# Fitting an antibody to a thioesterase domain-containing protein

A surface of helices, strands and loops mixes greasy side chains with charges and polar backbone. A binder must cover the first while replacing the water it strips from the others. Here the target is a thioesterase domain-containing protein from Diaporthales, and the binder is an antibody Fv.

Target: MADQPSSPNAPISVYTHVSKVWATKITTSQPYSLLIPTIRLASATSDGRVTGRLVLEDQHVNSLGGIHGTTSAAVVDFSAGMAIVARSGGEKTGVSTDIHLSYVASARVGDEVEVECWVNRLGRNLAYTGVEIRKVAREGEGGKVLVTGSHTKFVA

Starting design: VH: QVQLQQSGPRLVRPSQTLSLTCAISGDSISEEFQAWSWIRQSPSRGLEWLGRTLTFDITINDYAVSVKSRITVNPDTSRNQFTLQLNSVTPEDTALYYCARPMPEIPNVFLGGFAYWGQGTLVTVSS VL: QSALTQPASVSGSPGQSITISCTGTSSDVRISYSLNWYQQHPDKAPKVLLYEVNKRASGVSSRFSGSKSGNTASLTISGLQAEDQADYHCSSLGRNNETVFGGGTKLTVL

Folding the sequences together gives this model.
Amino acid sequence: MADQPSSPNAPISVYTHVSKVWATKITTSQPYSLLIPTIRLASATSDGRVTGRLVLEDQHVNSLGGIHGTTSAAVVDFSAGMAIVARSGGEKTGVSTDIHLSYVASARVGDEVEVECWVNRLGRNLAYTGVEIRKVAREGEGGKVLVTGSHTKFVA
Amino acid sequence: QVQLQQSGPRLVRPSQTLSLTCAISGDSISEEFQAWSWIRQSPSRGLEWLGRTLTFDITINDYAVSVKSRITVNPDTSRNQFTLQLNSVTPEDTALYYCARPMPEIPNVFLGGFAYWGQGTLVTVSS
Amino acid sequence: QSALTQPASVSGSPGQSITISCTGTSSDVRISYSLNWYQQHPDKAPKVLLYEVNKRASGVSSRFSGSKSGNTASLTISGLQAEDQADYHCSSLGRNNETVFGGGTKLTVL
Repeated sequence: MADQPSSPNAPISVYTHVSKVWATKITTSQPYSLLIPTIRLASATSDGRVTGRLVLEDQHVNSLGGIHGTTSAAVVDFSAGMAIVARSGGEKTGVSTDIHLSYVASARVGDEVEVECWVNRLGRNLAYTGVEIRKVAREGEGGKVLVTGSHTKFVA
Repeated sequence: QVQLQQSGPRLVRPSQTLSLTCAISGDSISEEFQAWSWIRQSPSRGLEWLGRTLTFDITINDYAVSVKSRITVNPDTSRNQFTLQLNSVTPEDTALYYCARPMPEIPNVFLGGFAYWGQGTLVTVSS
Repeated sequence: QSALTQPASVSGSPGQSITISCTGTSSDVRISYSLNWYQQHPDKAPKVLLYEVNKRASGVSSRFSGSKSGNTASLTISGLQAEDQADYHCSSLGRNNETVFGGGTKLTVL
């Protein structure tokens, strides 16, 4: 459901376009490829809304077994770039000027999490995004919010 | 619909360079970002991933540590193909060589299995 | 040499269920959700069966299922059939994003 109808001058869908940038960035940026190589695109829309999914593994958790704040930050950093790409139709993911995250709950190895990132405003120089990471429903804990936040990127 | 067709010599002498080509049809090496890999198989080591070239508007190569000093994988966008060169071969490089690519429907080249394979080329390294 | 260990062979009779294991043998290769399973018939290239531990590739029978627990993944084939006689391989990402294959398991259908 991520695709939009093609126009005569837009031969590929937003989902397909984001998928290509997604694959490129996962491969070429070592913070992403080392920490979250298994993150996958679930949806992308032209208004700048993307979702991604990650099944938590040992490298994603802290010593207490809960999702590491660094994992959450990497997921947020990556997904904001993808949301901007979805909205702009370009390939620039920008450079973060600030990331503000509230860590409000945890998840464990084997849990699947979903990041949702959306563009609130895409200006000439700055992109303002919102973000939420949720645990995917499994054991009656469906939709539990793990992280909320905002992320501003310089895109000029 | 995607087909990978391999070609190259089947006998290579020790210390020489093993060169293989994988021609792609039903898909484009340059118009979609994908990983294009070489994998070999031998009785003693089983399946062994050797390296990949990632192509679209940039080219990035990743190589297995075990062969990285001797391997080059080159895309050739004008011929819609990619090559393997393995230098300074020894009899331990005798194997069935495959080219392969991952599932295209998975938008992460590290995930999904290798869904498309060439027909295989048995390369013998002997004097 | 492979950091993923599989039994060399497994056998079963038609109609039975069998399980093939794949265990990480070093800290550099862990059983993760990058885990795939392949079937390989003689003189043929491998064919992907399962990816992401338990997702079936298109056209793969529901008789094939996968799971993982700790550092071991399992492929289970239920209702064993003669055409299931083949070699089976697992693969996973290593720490440097190399693909690592298991040593392979020969399945004999009796």

All structures and outcomes below are model predictions, unverified by experiment. H: and L: mark the binder's heavy and light chains, each numbered sequentially; unprefixed residues are the target's. Each variant is compared with the working design, the best so far.

## H:P107→W and H:F110→I

Problem: The starting design has no reliable placement, so these CDR-H3 residues have no assignable contacts. Should we worry that replacing them harms binding?

Solution: Yes, binding is predicted to worsen. The variant's placement is also uncertain, so contacts cannot explain why.

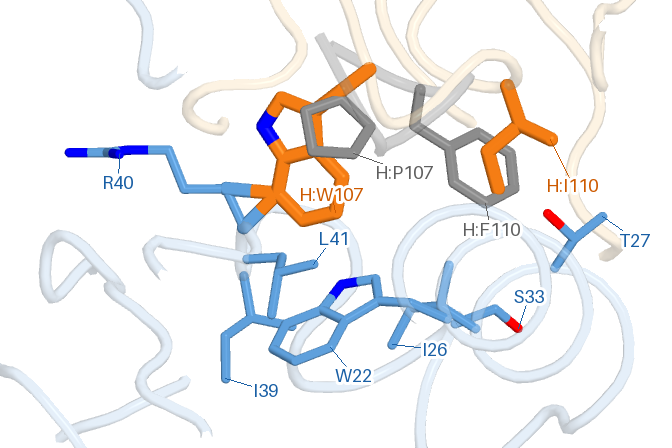
H:P107→W and H:F110→I, with old side chains gray, new ones orange, and target residues including W22, I26 and L41 blue. The close-ups each come from a single predicted structure, whose polar contacts are dashed; the discussion ignores those that don't recur across predictions.

## H:L54→F and H:I60→V

Problem: These CDR-H2 residues also lack known partners. Does enlarging one and shortening the other strengthen binding?

Solution: No, predicted binding weakens. There is still no dependable complex to interpret, and the starting design stays.

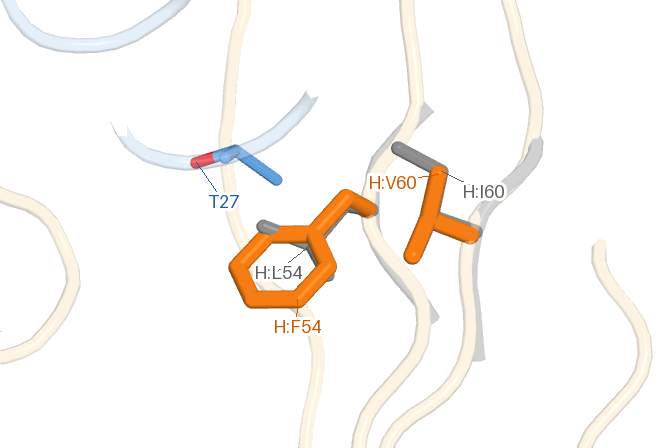
H:L54→F and H:I60→V with target T27.

## H:F56→L and H:P107→G

Problem: CDR-H2 loses an aromatic ring and CDR-H3 a proline, neither with established contacts. Would this variant bind better or worse?

Solution: Far better, the model predicts, and it becomes the working design. H:G107 forms a backbone-to-backbone hydrogen bond with L41, while H:L56 grazes T16 and K20. Glycine's flexibility and small size probably let the loop approach the target strand, although neither replacement is tested alone.

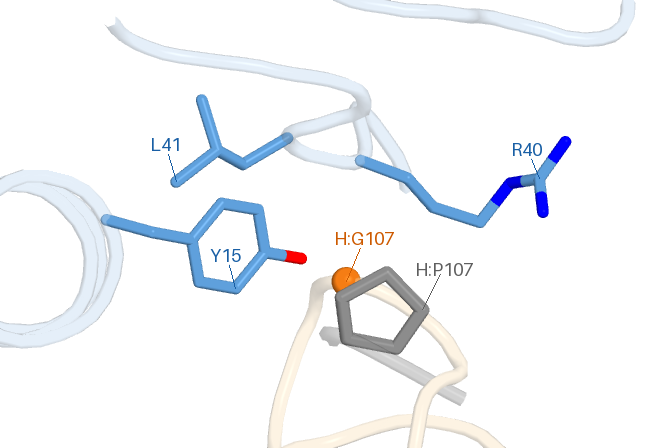
H:P107→G with target Y15, R40 and L41.

## H:D27→L and H:S28→M

Problem: Neither of these polar CDR-H1 residues steadily touches the target. Is making them hydrophobic a threat to binding?

Solution: No, it is expected to enhance binding, and both replacements are kept. Neither new residue makes steady contact, so the gain remains unexplained.

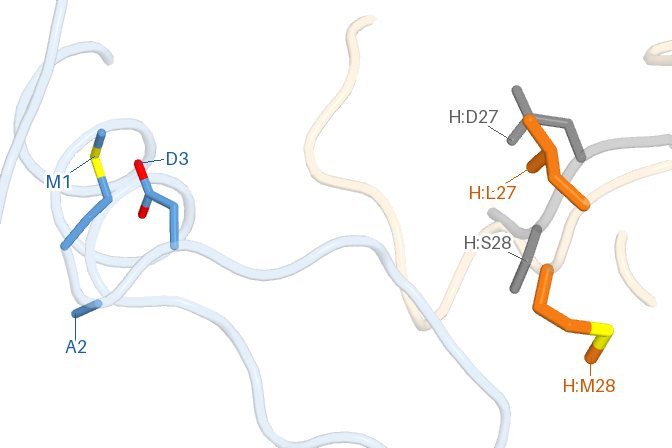
H:D27→L and H:S28→M with target M1, A2 and D3.

## H:P104→T and L:Y33→S

Problem: H:P104 in CDR-H3 has no steady contact. L:Y33 in CDR-L1 lies against V55, E57 and G110, its backbone hydrogen-bonded to E57. Do these replacements strengthen binding?

Solution: No, modelled binding gets much weaker. L:S33 keeps V55 and the backbone bond and adds a hydrogen bond to E57, but loses packing against E57 and G110. H:T104 brushes P5. Losing the broad ring, proline's rigidity or both may be responsible.

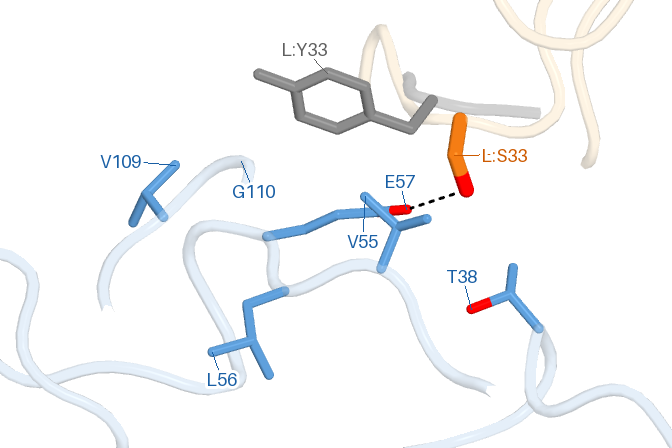
L:Y33→S with target V55, E57 and G110.

## H:P104→T and H:V109→P

Problem: In CDR-H3, H:P104 lacks a steady partner and H:V109 skims A23. With its proline relocated, would this variant bind the target more or less tightly than the working design?

Solution: Far less tightly, in the prediction. H:P109 rests against A23, and H:T104 has no lasting contact. The contacts do not explain the loss; an altered loop shape might.

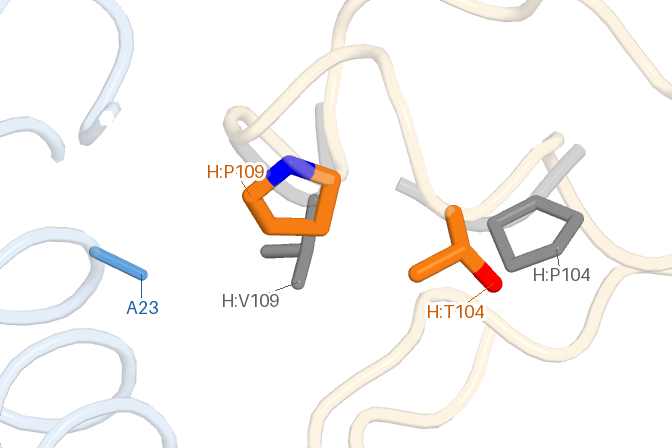
H:P104→T and H:V109→P with target A23.

## L:I31→F and L:N96→F

Problem: L:I31 in CDR-L1 just reaches E57, and L:N96 in CDR-L3 has no steady partner. Should two phenylalanines worry us?

Solution: Yes, binding is predicted to suffer. L:F31 only grazes E57 and L:F96 remains unengaged, although L:R30 gains packing against P37 and a hydrogen bond to the target's S33 backbone. Perhaps neither ring is usefully buried.

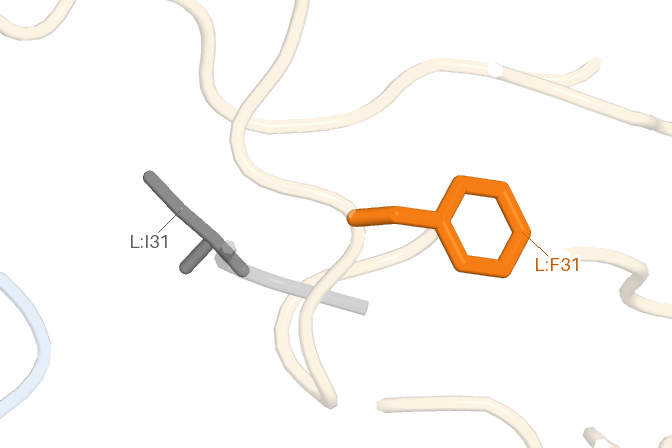
L:I31→F, with no target residue near enough to draw.

## H:I60→V and L:I31→F

Problem: H:I60 sits against helical A23, T24 and T27, while L:I31 brushes E57. Does this pair strengthen binding?

Solution: No, computed binding is much weaker, and the binder loses its reliable placement. Valine may cover the helix less well, but its effect is not isolated.

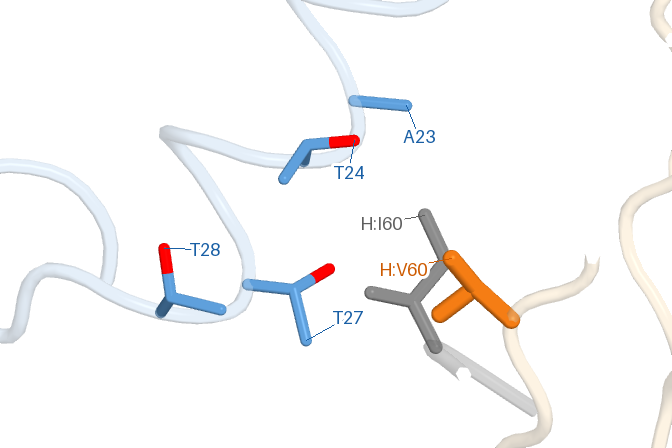
H:I60→V with target A23, T24, T27 and T28.

## H:P104→T and L:I31→F

Problem: H:P104 makes no lasting contact, and L:I31 hardly meets E57. Would this variant bind better or worse than the working design?

Solution: Far worse, by prediction, with no trustworthy placement. Every variant with H:P104→T has fared badly, suggesting that proline shapes CDR-H3, though it is never replaced alone.

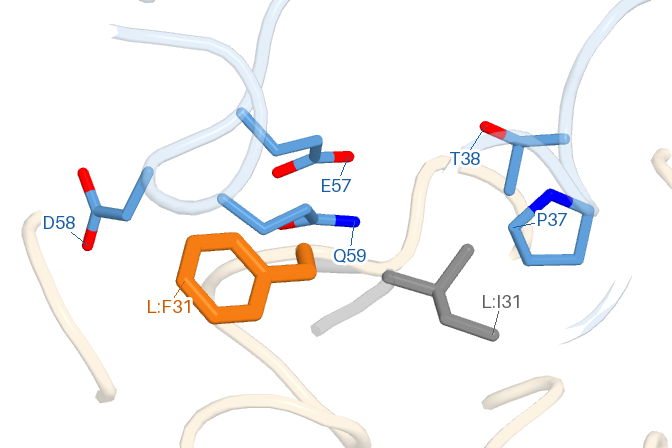
L:I31→F with target P37, T38, E57 and Q59.

## L:I31→F and L:S32→L

Problem: These CDR-L1 neighbours both touch E57 lightly. Should we fear that enlarging them spoils binding?

Solution: No, binding is predicted to improve, and both join the working design. L:F31 nestles against P37, T38, E57 and Q59, while the L:L32 backbone hydrogen-bonds to E57. Since the same phenylalanine appears in earlier losing variants, its value probably depends on context; leucine may help seat the ring.

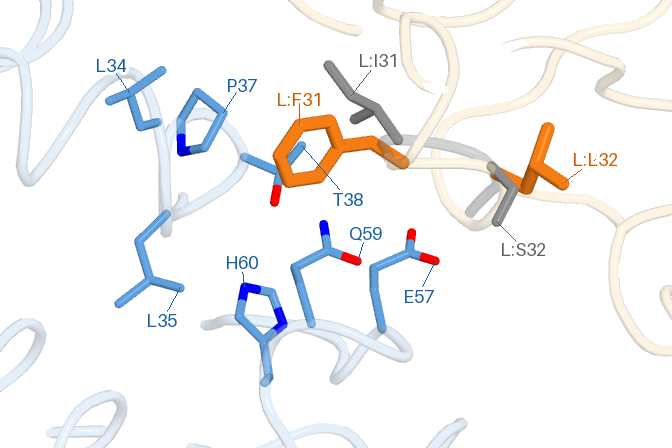
L:I31→F and L:S32→L with target P37, T38, E57 and Q59.

## H:E31→G and L:F31→S

Problem: H:E31 in CDR-H1 has no steady partner, whereas L:F31 covers P37, T38, E57 and Q59. Do smaller residues strengthen binding?

Solution: No, predicted binding weakens. L:S31 hydrogen-bonds to E57, the H:G31 backbone bonds to S6, and H:M28 meets P8. However, the ring's packing disappears, along with backbone bonds from L:R30 to Q59 and L:L32 to E57. The new contacts apparently cannot compensate.

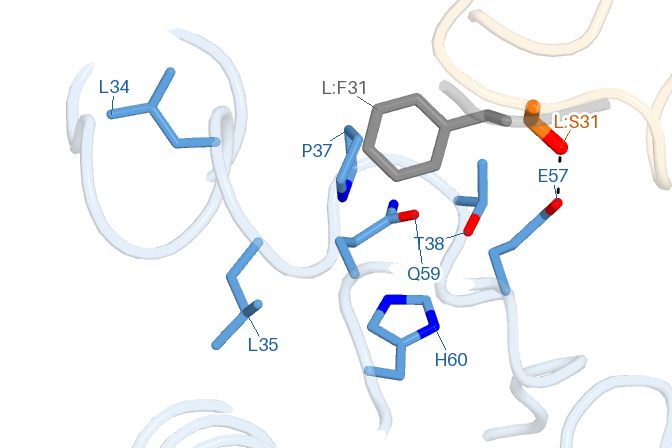
L:F31→S with target P37, T38, E57 and Q59.

## H:I60→L and L:Y33→L

Problem: H:I60 now rests on T24 and T27, and L:Y33 on V55, E57 and G110. Would a variant with leucine at both positions bind better or worse?

Solution: Worse, according to the model. H:L60 adds A23, while L:L33 keeps V55, E57 and its backbone bond but loses G110. Serine also loses G110, suggesting that tyrosine's reach matters, although changed branching at H:60 could contribute.

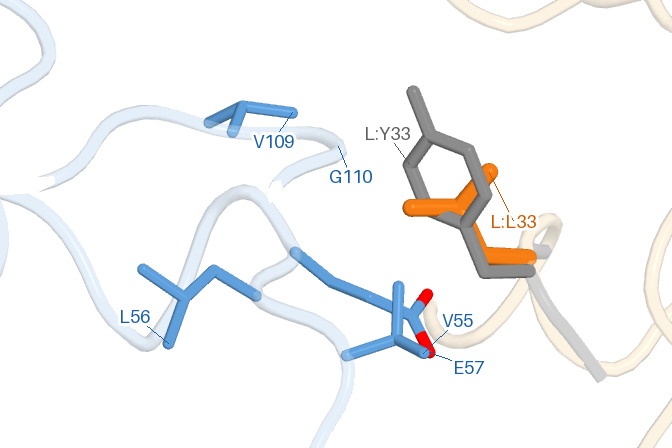
L:Y33→L with target V55, E57 and G110.

## H:F33→D and L:L32→H

Problem: H:F33 in CDR-H1 lies across S19, K20 and A23, and the L:L32 backbone bonds to E57. Are these replacements cause for concern?

Solution: Yes, predicted binding falls sharply, leaving no reliable placement. Aspartate probably substitutes poorly for a ring against the helix, since burying charge is costly. Histidine may also unsettle CDR-L1.

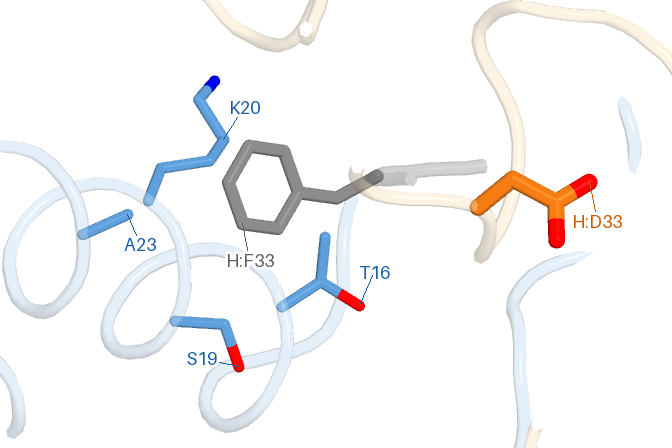
H:F33→D with target T16, S19, K20 and A23.

## H:G107→W and H:F110→V

Problem: H:G107 bonds to the L41 backbone, and H:F110 presses against A23 and I26. Does redistributing their bulk strengthen binding?

Solution: No, modelled binding is far weaker and the placement becomes uncertain. Tryptophan may crowd the strand, while valine may fall short of the hydrophobic helix patch.

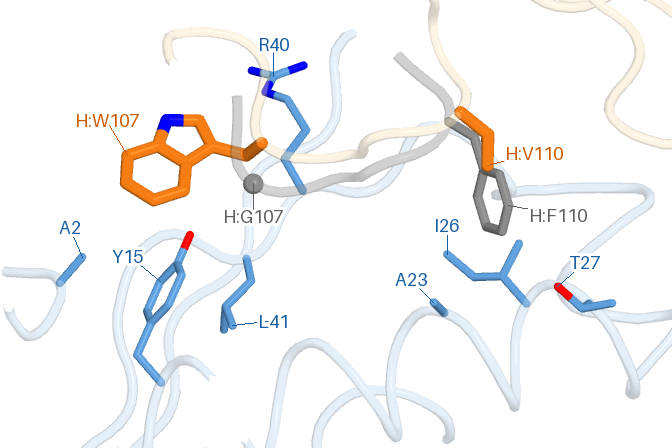
H:G107→W and H:F110→V with target A23, I26, R40 and L41.

## H:G107→H and L:F31→L

Problem: H:G107 pairs with L41, and L:F31 contacts P37, T38, E57 and Q59. Would this variant bind better or worse?

Solution: Far worse, the model suggests, and the binder shifts. H:H107 hydrogen-bonds to Y15 instead of L41, and L:L31 has no steady contact. H:N108 moves its packing from R40 to T38, H:F110 leaves A23 for T27 and P37, and H:F33 loses K20. Either replacement could drive this rearrangement.

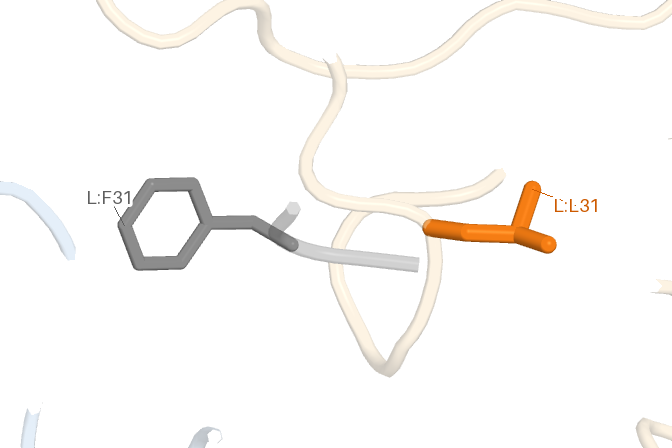
L:F31→L, with no target residue near enough to draw.

## What this target wants from a binder

The best design combines H:D27→L, H:S28→M, H:F56→L, H:P107→G, L:I31→F and L:S32→L. It is predicted to bind far better than the start, with a confidently modelled interface.

Final design: VH: QVQLQQSGPRLVRPSQTLSLTCAISGLMISEEFQAWSWIRQSPSRGLEWLGRTLTLDITINDYAVSVKSRITVNPDTSRNQFTLQLNSVTPEDTALYYCARPMPEIGNVFLGGFAYWGQGTLVTVSS VL: QSALTQPASVSGSPGQSITISCTGTSSDVRFLYSLNWYQQHPDKAPKVLLYEVNKRASGVSSRFSGSKSGNTASLTISGLQAEDQADYHCSSLGRNNETVFGGGTKLTVL

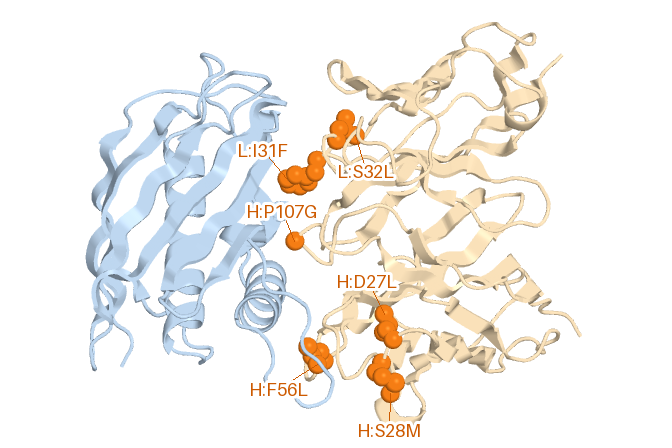
The final complex, with the target pale blue, the binder pale orange and changed side chains as orange spheres.

The predictions favor hydrophobic cover for the target helix: H:F33 on S19, K20 and A23, H:L56 on K20, H:I60 on T24 and T27, and H:F110 on A23 and I26.

Along P37 to L41, they favor glycine at H:107 for backbone pairing and a polar H:N108 to hydrogen-bond with the P37 and I39 backbones. H:L111 covers T38 and R40, L:L93 meets P37, and acidic L:E52 forms a salt bridge with R40. Of these, only H:107 is varied.

Around E57, they favor aromatic L:F31 and L:Y33 flanking L:L32, with the loop's backbone hydrogen-bonded to E57 and Q59.

They discourage bulk at H:107, aspartate at H:33, threonine in place of H:P104, and trading packed rings for smaller side chains, even when hydrogen bonds are gained. Because replacements always come in pairs, each single-position preference remains an inference.